User: What surface does the binder cover on this target, a bacterial mandelate racemase?

Target: MKITDIETIAIEMPLPKTFKGSYYHMTHRCTIITRVYTDEGIIGECYNGDEFETQAEILKIIHEEIKPKVIGLDIFSSEQVWQAALAPTYNILRDRKLATNAQACIDSAVLDAWGKALGQPLYKLWGGYRDSLQVIAIAGYYEDGKKLADFGTEMEALRKDGLAGCKFKVGGRSPEEDAARVKAARSAVGDDFILCVDANQGFTQRDAIKFGLLVQDCNIRWFEEPCRWYNDRSSMALVRQVTGIPVAAGQSEYHRGGCRDLMVDRSIDVCNFDASWSGGPTEWRRVAAMAMSFEVQMGHHEEPQVSAHLLASIPHGTYMEVFHPDRDPLFYSLVENRNAFDNGVYKVPDGPGWGLKLDEKTIAKFRVN

Starting binder, 73 residues: RRRLLRRISASAEALRAAGRRRSTRYDPRRVSLSQAVSMTDEDFVEVGANLLFSDDDADMDLLTALILARFFS

Computed backbone of the complex, before any changes:
């Protein structure tokens, strides 16, 4: 079954408000829909990523550099397709994340075609350890006019919407101010709600330790990307040791070698590698196998359309991550066959491949190419 | 370790609310690594809370070292 054509659709949806993390802000939800056409009538389809300003460059990499190399390859030779799609990463003058995002779009769509050809959902083909996951929401953003009580209200609303927990944004204020925000969130939902914190590399090592020590009573499931990037292995290992809070990282590693270093250095307890930001589900599954050797659990940063299958397929998977509809209107409007959340649990779609059915009206409304 | 760290966190919060350092058996800034290993849980909590309450970067570096010494030496 050979690849005959590749189509990409760039989606850009404005958000109803600006969402602020530690040192960044979000004004749009963006994604790339990739369709891989085959000579036997099967079309592999997925959507990947959230790049607003750089989508056009990723599309150029896909069409000008990857497509000529993958046309005529067999989808069952997925390692040949993956290697052909790797070539754009060799350019040392390029932002490597753009090349790995482009590779991820191809890998994800080819694997959908592969699952469709076999008539099975990908999570079953990859091990089928479970068919459902606990679901947490990425939330707790910094917003103008937001008061401490508003964080509690936000957490209560997530629980009422059927979420099992939250990954709450920190790292953009002092340790004391961020600790007060986290305490307000925990107080509103009690101890049964999963609460992770995510600094997005916003703290120094010292401030990460101080924050972690200030929130000891908050039952924090993990502290994600606590430290700034330029010495994060040793800094995260120290945060992990001193605070006793499990540490998560991996989304900022665009390949398995970076994840290996996190595990070898004992920097993390959870690897939240993002298959859309990196070498695709193929690379994610390699990282997951490696994590077993280090007693590291797997997460996945965002991307519920792929992460549900990846996390469910293995024994050491954690939670599926989603946003509130205001932050990610795309998941709630683009995926026609999205399952409902039921008491904090999401059932993985049982259709072949990714099991996704994308809403063509949403695509037509928000495509920009 | 988690129980003692929770007590340090709670005690530091109480010091912030009171607006002053609590009297301790040890001068928190002068605690040695060997003293941190051998002192009582109660004394360690009080030393730890005073160092955590502080705005001084050196006090956080010391607290980090004392925790490592007590729990990982």
């Amino acid at each position: 079954m050979k690849i005959t054509d590749i189509e990409t659709i760039a989606i850009e949806m404005p958000l109803p408000k600006t969402f602020k993390g530690s040192y960044y802000h979000m004004t749009h939800r963006c994604t790339i829909i990739t369709r891989v056409y085959t000579d036997e009538g099967i079309i592999g389809e997925c959507y990947n990523g959230d790049e607003f300003e750089t989508q056009a460059e990723i599309l150029k990499i896909i069409h000008e550099e990857i497509k000529p190399k993958v046309i005529g390859l067999d989808i069952f030779s997925s390692e040949q397709v993956w290697q052909a799609a790797l070539a754009p990463t060799y350019n040392i003058l390029r932002d490597r994340k753009l090349a790995t995002n482009a590779q991820a779009c191809i890998d994800s769509a080819v694997l959908d075609a592969w699952g469709k050809a076999l008539g099975q959902p990908l999570y079953k083909l990859w091990g089928g350890y479970r068919d459902s996951l606990q679901v947490i929401a990425i939330a707790g953003y910094y917003e103008d006019g937001k008061k401490l009580a508003d964080f509690g209200t936000e957490m209560e609303a997530l629980r009422k919407d059927g979420l099992a927990g939250c990954k709450f944004k920190v790292g953009g204020r002092s340790p004391e101010e961020d600790a007060a925000r986290v305490k307000a969130a925990r107080s509103a939902v009690g101890d049964d709600f999963i609460l992770c914190v995510d600094a997005n590399q916003g703290f120094t090592q010292r401030d990460a330790i101080k924050f972690g020590l200030l929130v000891q009573d908050c039952n924090i499931r993990w502290f994600e990307e606590p430290c700034r990037w330029y010495n994060d292995r040793s800094s995260m290992a120290l945060v992990r040791q001193v605070t006793g809070i499990p540490v998560a990282a991996g989304q900022s590693e665009y390949h398995r070698g970076g994840c290996r270093d996190l595990m070898v250095d004992r920097s993390i307890d959870v690897c939240n590698f993002d298959a859309s930001w990196s070498g695709g589900p193929t690379e994610w599954r390699r990282v997951a196998a490696m994590a077993m050797s280090f007693e590291v659990q797997m997460g996945h940063h965002e991307e519920p359309q792929v992460s549900a299958h990846l996390l469910a397929s293995i024994p050491h998977g954690t939670y599926m991550e989603v946003f509130h509809p205001d932050r990610d209107p795309l998941f709630y409007s683009l995926v026609e066959n999205r399952n409902a959340f039921d008491n904090g649990v999401y059932k993985v779609p049982d259709g072949p491949g990714w099991g996704l059915k994308l809403d063509e009206k949403t695509i037509a409304k928000f495509r920009v190419n | 370790r988690r129980r003692l760290l929770r007590r340090i966190s709670a005690s530091a919060e109480a010091l912030r609310a009171a607006g002053r350092r609590r009297s301790t058996r040890y001068d928190p800034r002068r605690v040695s690594l060997s003293q941190a290993v051998s002192m009582t849980d109660e004394d360690f909590v009080e030393v730890g809370a005073n160092l955590l309450f502080s705005d001084d970067d050196a006090d956080m570096d010391l607290l980090t070292a004392l925790i490592l010494a007590r729990f990982f030496s």

Expert: It covers a mostly helical patch of the target, where Leu213, Leu214, Leu238 and Val242 form a hydrophobic middle. Around them lie the charged Lys183, Arg206, Lys210 and Asp217, the polar Gln216 and Gln241, and a loop containing Gly244. Residues numbered above 73 are always the target's, and the rest are the binder's. Every structure and binding outcome here is computed, not measured.

User: The first trial combines Arg2Ile and Asp57Gln. Arg2 hydrogen-bonds to Gln216 and the Gly244 backbone, while Asp57 forms a salt bridge with Arg206. Is this variant worse at binding than the parent, meaning the best design so far?

Expert: Yes, it is predicted to be far worse, so the starting design remains the parent. No reliable bound arrangement emerges. Isoleucine cannot make arginine's side-chain hydrogen bonds and glutamine lacks aspartate's charge, so either loss, or both, could be responsible.

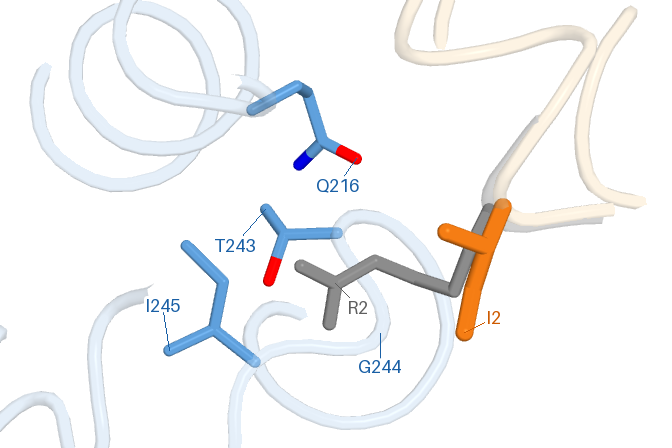
Arg2Ile near Gln216 and Gly244, with the old side chain in gray, the new one in orange and target residues in blue. Here and below, any dashes link polar atoms that lie close in one sampled model; a bond that most other predictions lack is treated as absent in the text.

User: In helix 1, Leu5 rests against Leu213, Gln216 and Thr243. Does Leu5Met lose or gain affinity?

Expert: It loses predicted affinity and is dropped. Methionine keeps only the Gln216 contact. Although also hydrophobic, its unbranched chain probably fills this spot less well.

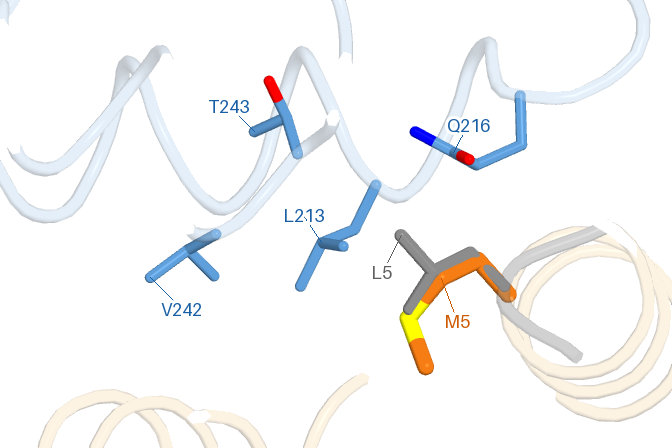
Leu5Met beside Leu213, Gln216, Val242 and Thr243.

User: Ala10 has no lasting contact with the target, and Glu13 forms a salt bridge with Lys183. How does a variant with Ala10Arg and Glu13Asp bind compared with the parent?

Expert: It is predicted to bind more tightly and becomes the parent. Arg10 lies against Asp217 in a new salt bridge, and the shorter Asp13 still reaches Lys183. The added charge pair plausibly helps, though the mutations are not tested separately. Elsewhere, Asp57 loses a backbone hydrogen bond to Arg206, and Arg16 sits near the likewise positive Lys183.

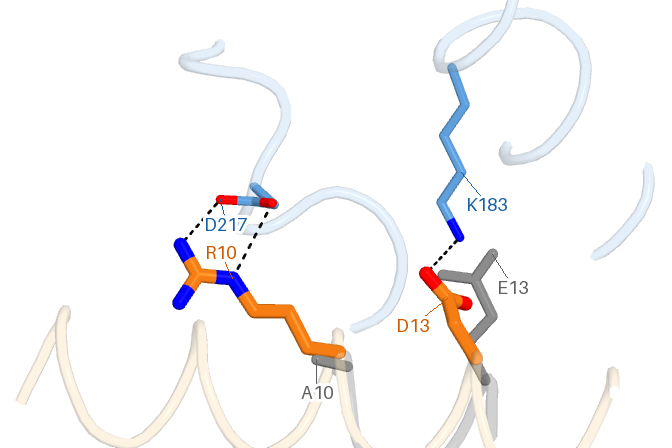
Glu13Asp and Ala10Arg with Lys183 and Asp217.

User: Leu5 still meets Leu213, Gln216 and Thr243. Is binding impaired by Leu5Gln?

Expert: Yes, severely in the prediction, and Leu5 stays. Glutamine touches Leu213 and Gln216 and hydrogen-bonds to the Val242 backbone, but the Thr243 contact goes, as does Ser9's bond to the Leu213 backbone. Together with the methionine result, this suggests the site favors leucine's branched, nonpolar shape.

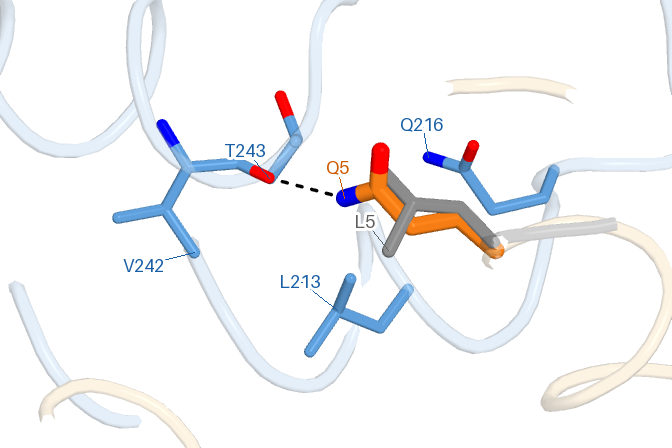
Leu5Gln among Leu213, Gln216, Val242 and Thr243.

User: Ile67, in helix 4, sits against Leu213 and Val242. Might Ile67Gln be expected to bind more poorly?

Expert: Yes, much poorer binding is expected, so the parent stands. Glutamine only grazes those two residues, and Leu5 loses its contact with Leu213. A polar amide is probably a poor substitute for isoleucine's snug fit on this hydrophobic surface.

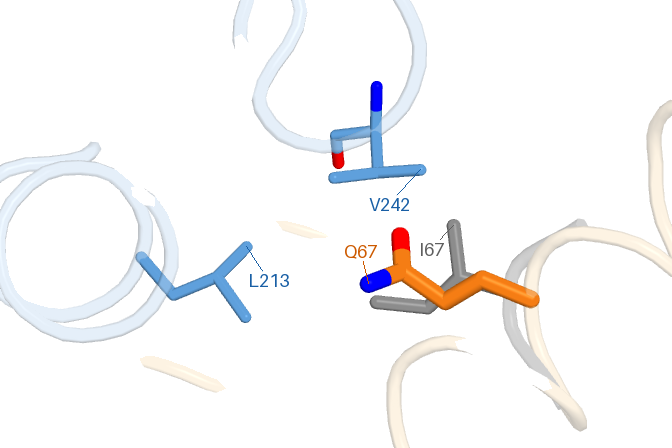
Ile67Gln facing Leu213 and Val242.

User: Near the end of that helix, Phe72 leans on Gln241. Is the Phe72His variant worse at binding?

Expert: No, it is predicted to be about equivalent, and the parent keeps Phe72. Histidine preserves the contact and adds a hydrogen bond to the Gln241 backbone. The cost of taking a polar ring out of water may offset that bond.

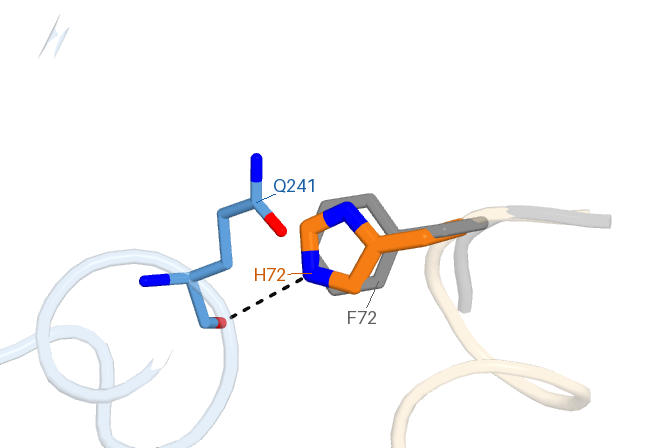
Phe72His next to Gln241.

User: Ser9 hydrogen-bonds to the backbones of Leu213 and Leu214 and touches Gln216, while Arg10 pairs with Asp217. Do Ser9Ala and Arg10Ala together lose or gain affinity?

Expert: They lose affinity in the model, and neither is kept. Ala9 still touches Gln216 but has no hydroxyl to bond with, and Ala10 hardly reaches Asp217. The missing polar interactions probably explain the drop, in unknown shares.

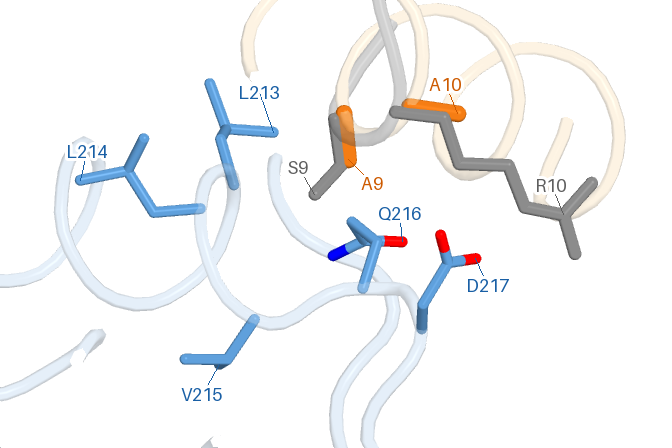
Ser9Ala and Arg10Ala along the target stretch from Leu213 to Asp217.

User: Arg1 brushes Gln241 and Gly244, Ala12 has no consistent contact, and Met60 lies across Arg206, Ile209 and Lys210. Describe how Arg1Met, Ala12Val and Met60Leu together affect binding.

Expert: The variant is predicted to bind more tightly, and all three carry forward. Met1 skims residues 241 to 244, Val12 just reaches Leu214, and Leu60 keeps Arg206 and Lys210 but not Ile209. Ser9 loses its Leu213 hydrogen bond and its Gln216 contact. These changes do not explain the gain, and no single mutation can be credited.

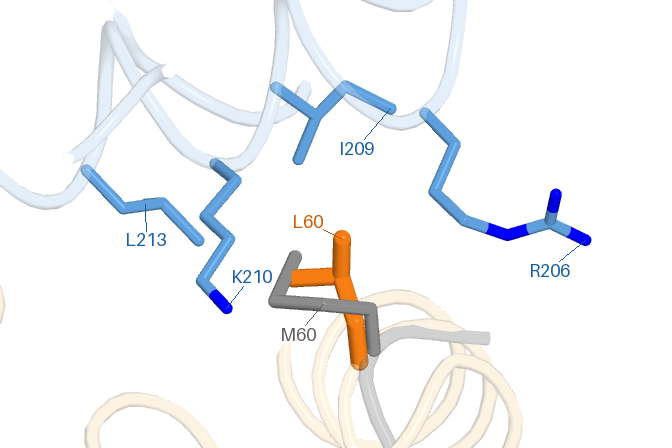
Met60Leu near Arg206, Ile209, Lys210 and Leu213.

User: Arg10 pairs with Asp217, the backbone of Ser54 hydrogen-bonds to Lys210, and Asp61 pairs with Arg206. Is binding impaired by Arg10His, Ser54Pro and Asp61Thr?

Expert: Yes, predicted binding is greatly impaired, and the parent is unchanged. His10 only grazes Asp217, while Pro54 and Thr61 make no lasting contact. Asp13 also ends up near the negative Asp217. A new salt bridge between Asp55 and Lys210 apparently cannot make up for two lost charge pairs and a hydrogen bond.

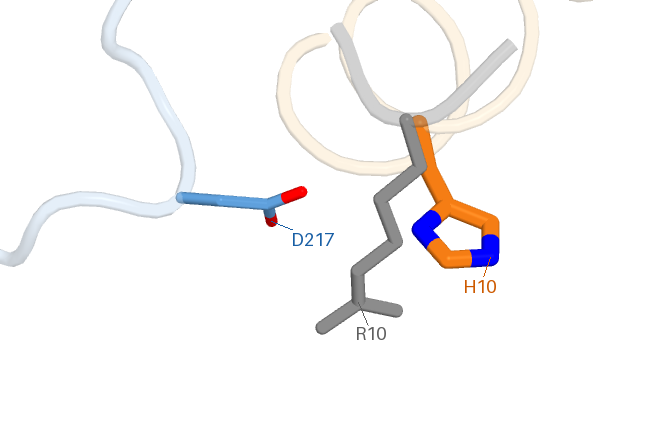
Arg10His beside Asp217.

User: In this parent, Arg2 just touches Gln216, Arg6 lies against Gln216 and Asp217, and Leu52 in helix 3 covers Leu213 and Leu214. Might Arg2Ile, Arg6Ala and Leu52Met give poorer binding?

Expert: Yes, far poorer binding is expected, so all three are discarded. Ile2 and Ala6 make only faint contacts, while Met52 still meets both leucines. The Ser54 bond to Lys210 and the Asp57 salt bridge to Arg206 disappear. Removing two arginines may loosen helix 1, or methionine may disturb the neighboring loop.

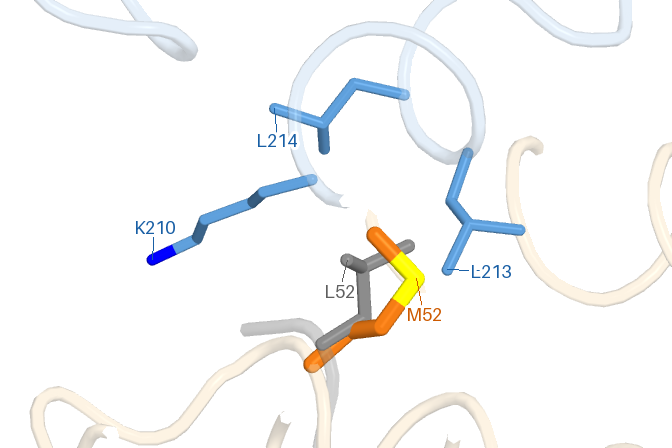
Leu52Met with Lys210, Leu213 and Leu214.

User: Ile67 remains against Leu213 and Val242. Is the Ile67Met variant worse at binding?

Expert: Yes, it is predicted to be much worse, and isoleucine stays. Methionine touches both residues, so the local contacts do not explain the drop, although Asp57 loses its salt bridge to Arg206. Since glutamine also fares badly, the position probably needs isoleucine's compact, branched shape as well as its hydrophobicity.

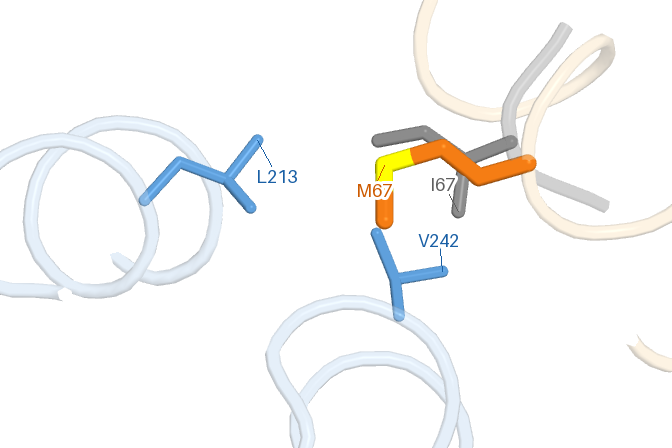
Ile67Met against Leu213 and Val242.

User: Leu5 contacts Leu213, Gln216 and Thr243, Arg16 grazes Glu176 and Leu214, and Leu63 rests on Leu213. Do Leu5Met, Arg16Asp and Leu63Gln lose or gain affinity?

Expert: The prediction is a large loss, and the parent holds. The model cannot place this variant with confidence, so its contacts are unknown. Leu5Met is already unfavorable alone. Adding a polar group by Leu213 and a negative charge near Glu176 may compound that.

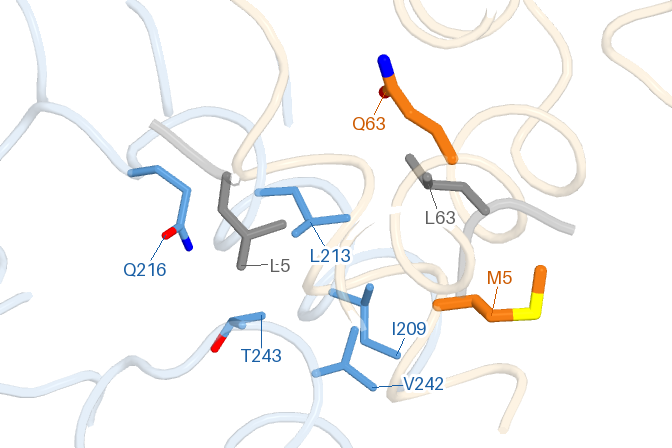
Leu5Met and Leu63Gln, overlaid on the parent's pose, near Ile209, Leu213, Gln216, Val242 and Thr243.

User: Val12 lightly touches Leu214, and Arg16 lightly touches Glu176 and Leu214. How does a variant with Val12Thr and Arg16Val compare?

Expert: It binds more weakly in the model and is set aside. Thr12 still brushes Leu214, while Val16 has no regular contact. Such slight contacts explain little, though both new residues generally suit helices poorly, which might matter.

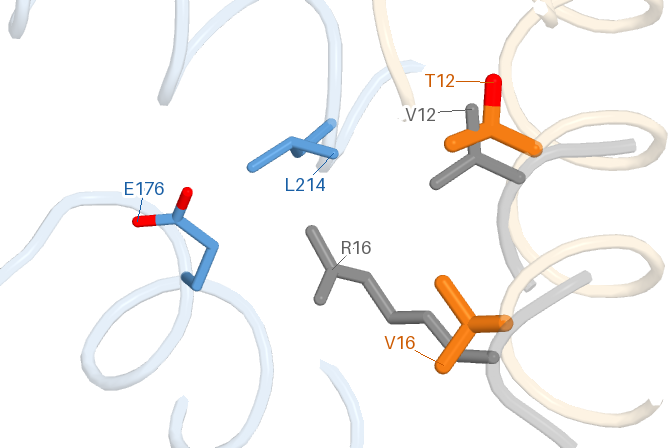
Arg16Val and Val12Thr near Glu176 and Leu214.

User: The current parent, with Met1, Val12 and Leu60, still has Phe72 against Gln241. Is binding impaired by Phe72His here?

Expert: Not at all; predicted binding is enhanced, and this becomes the parent. Histidine again keeps the contact and hydrogen-bonds to the Gln241 backbone. That bond may help, but it also appears in the earlier, neutral trial. The benefit may depend on the surrounding sequence, and the contacts do not show why.

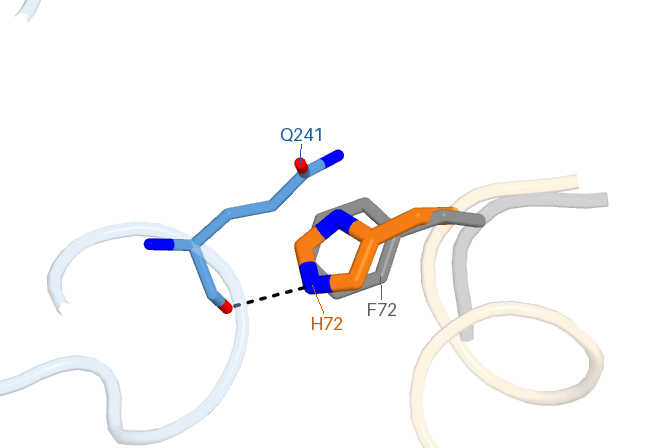
Phe72His alongside Gln241.

User: Arg16 now sits near the positive Lys183, and Leu52 covers Leu213 and Leu214. Might Arg16Lys with Leu52Met bind more poorly?

Expert: Yes, much poorer binding is expected, and neither is kept. Lys16 skims Glu176 and Leu214, and Met52 retains both leucine contacts. However, Leu63 loses Leu213 and Ser54 loses its bond to Lys210. That bond vanishes in both trials containing Leu52Met, which casts suspicion on methionine, though it is never tested alone.

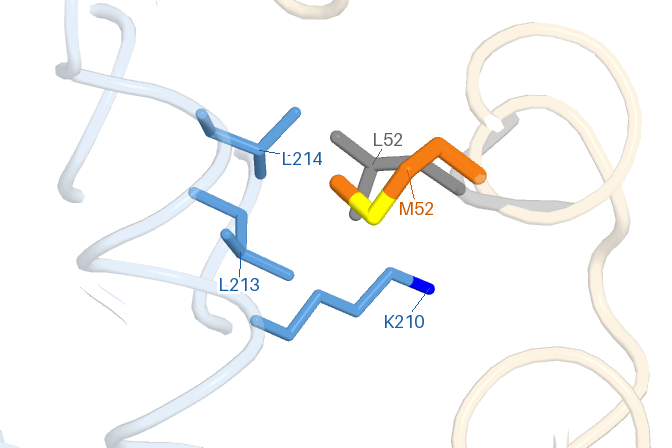
Leu52Met near Lys210, Leu213 and Leu214.

User: Which design is best overall?

Expert: The best carries Arg1Met, Ala10Arg, Ala12Val, Glu13Asp, Met60Leu and Phe72His. It is predicted to bind far better than the starting design, with a confidently modelled interface.

Final binder: MRRLLRRISRSVDALRAAGRRRSTRYDPRRVSLSQAVSMTDEDFVEVGANLLFSDDDADLDLLTALILARFHS

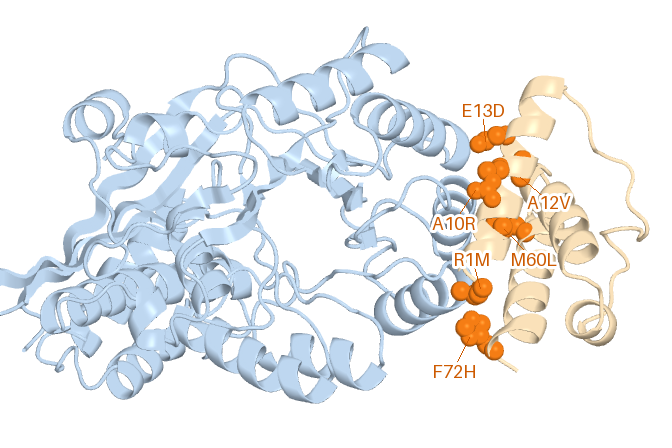
The final complex, with the target in pale blue, the binder in pale orange and side chains that differ from the start as orange spheres.

User: What does this target want from a binder?

Expert: The predictions favor branched hydrophobic side chains over the target's Leu213, Leu214 and Val242. The evidence is clearest for the binder's Leu5 and Ile67, with Leu52, Leu63 and Leu68 completing the cover.

Around that middle, they favor complementary charges: Arg10 for Asp217, Asp13 for Lys183, and Asp57 and Asp61 for Arg206. Arg2, Ser9 and His72 supply hydrogen bonds to the target's backbone, and Ser54's backbone bonds to Lys210. Support for most of these comes from modelled contacts and combined mutations, and histidine's advantage appears in only one of two parents.

The predictions argue against methionine or glutamine at positions 5 and 67 and, less certainly, against methionine at 52, proline at 54, or stripping away the polar partners at the rim.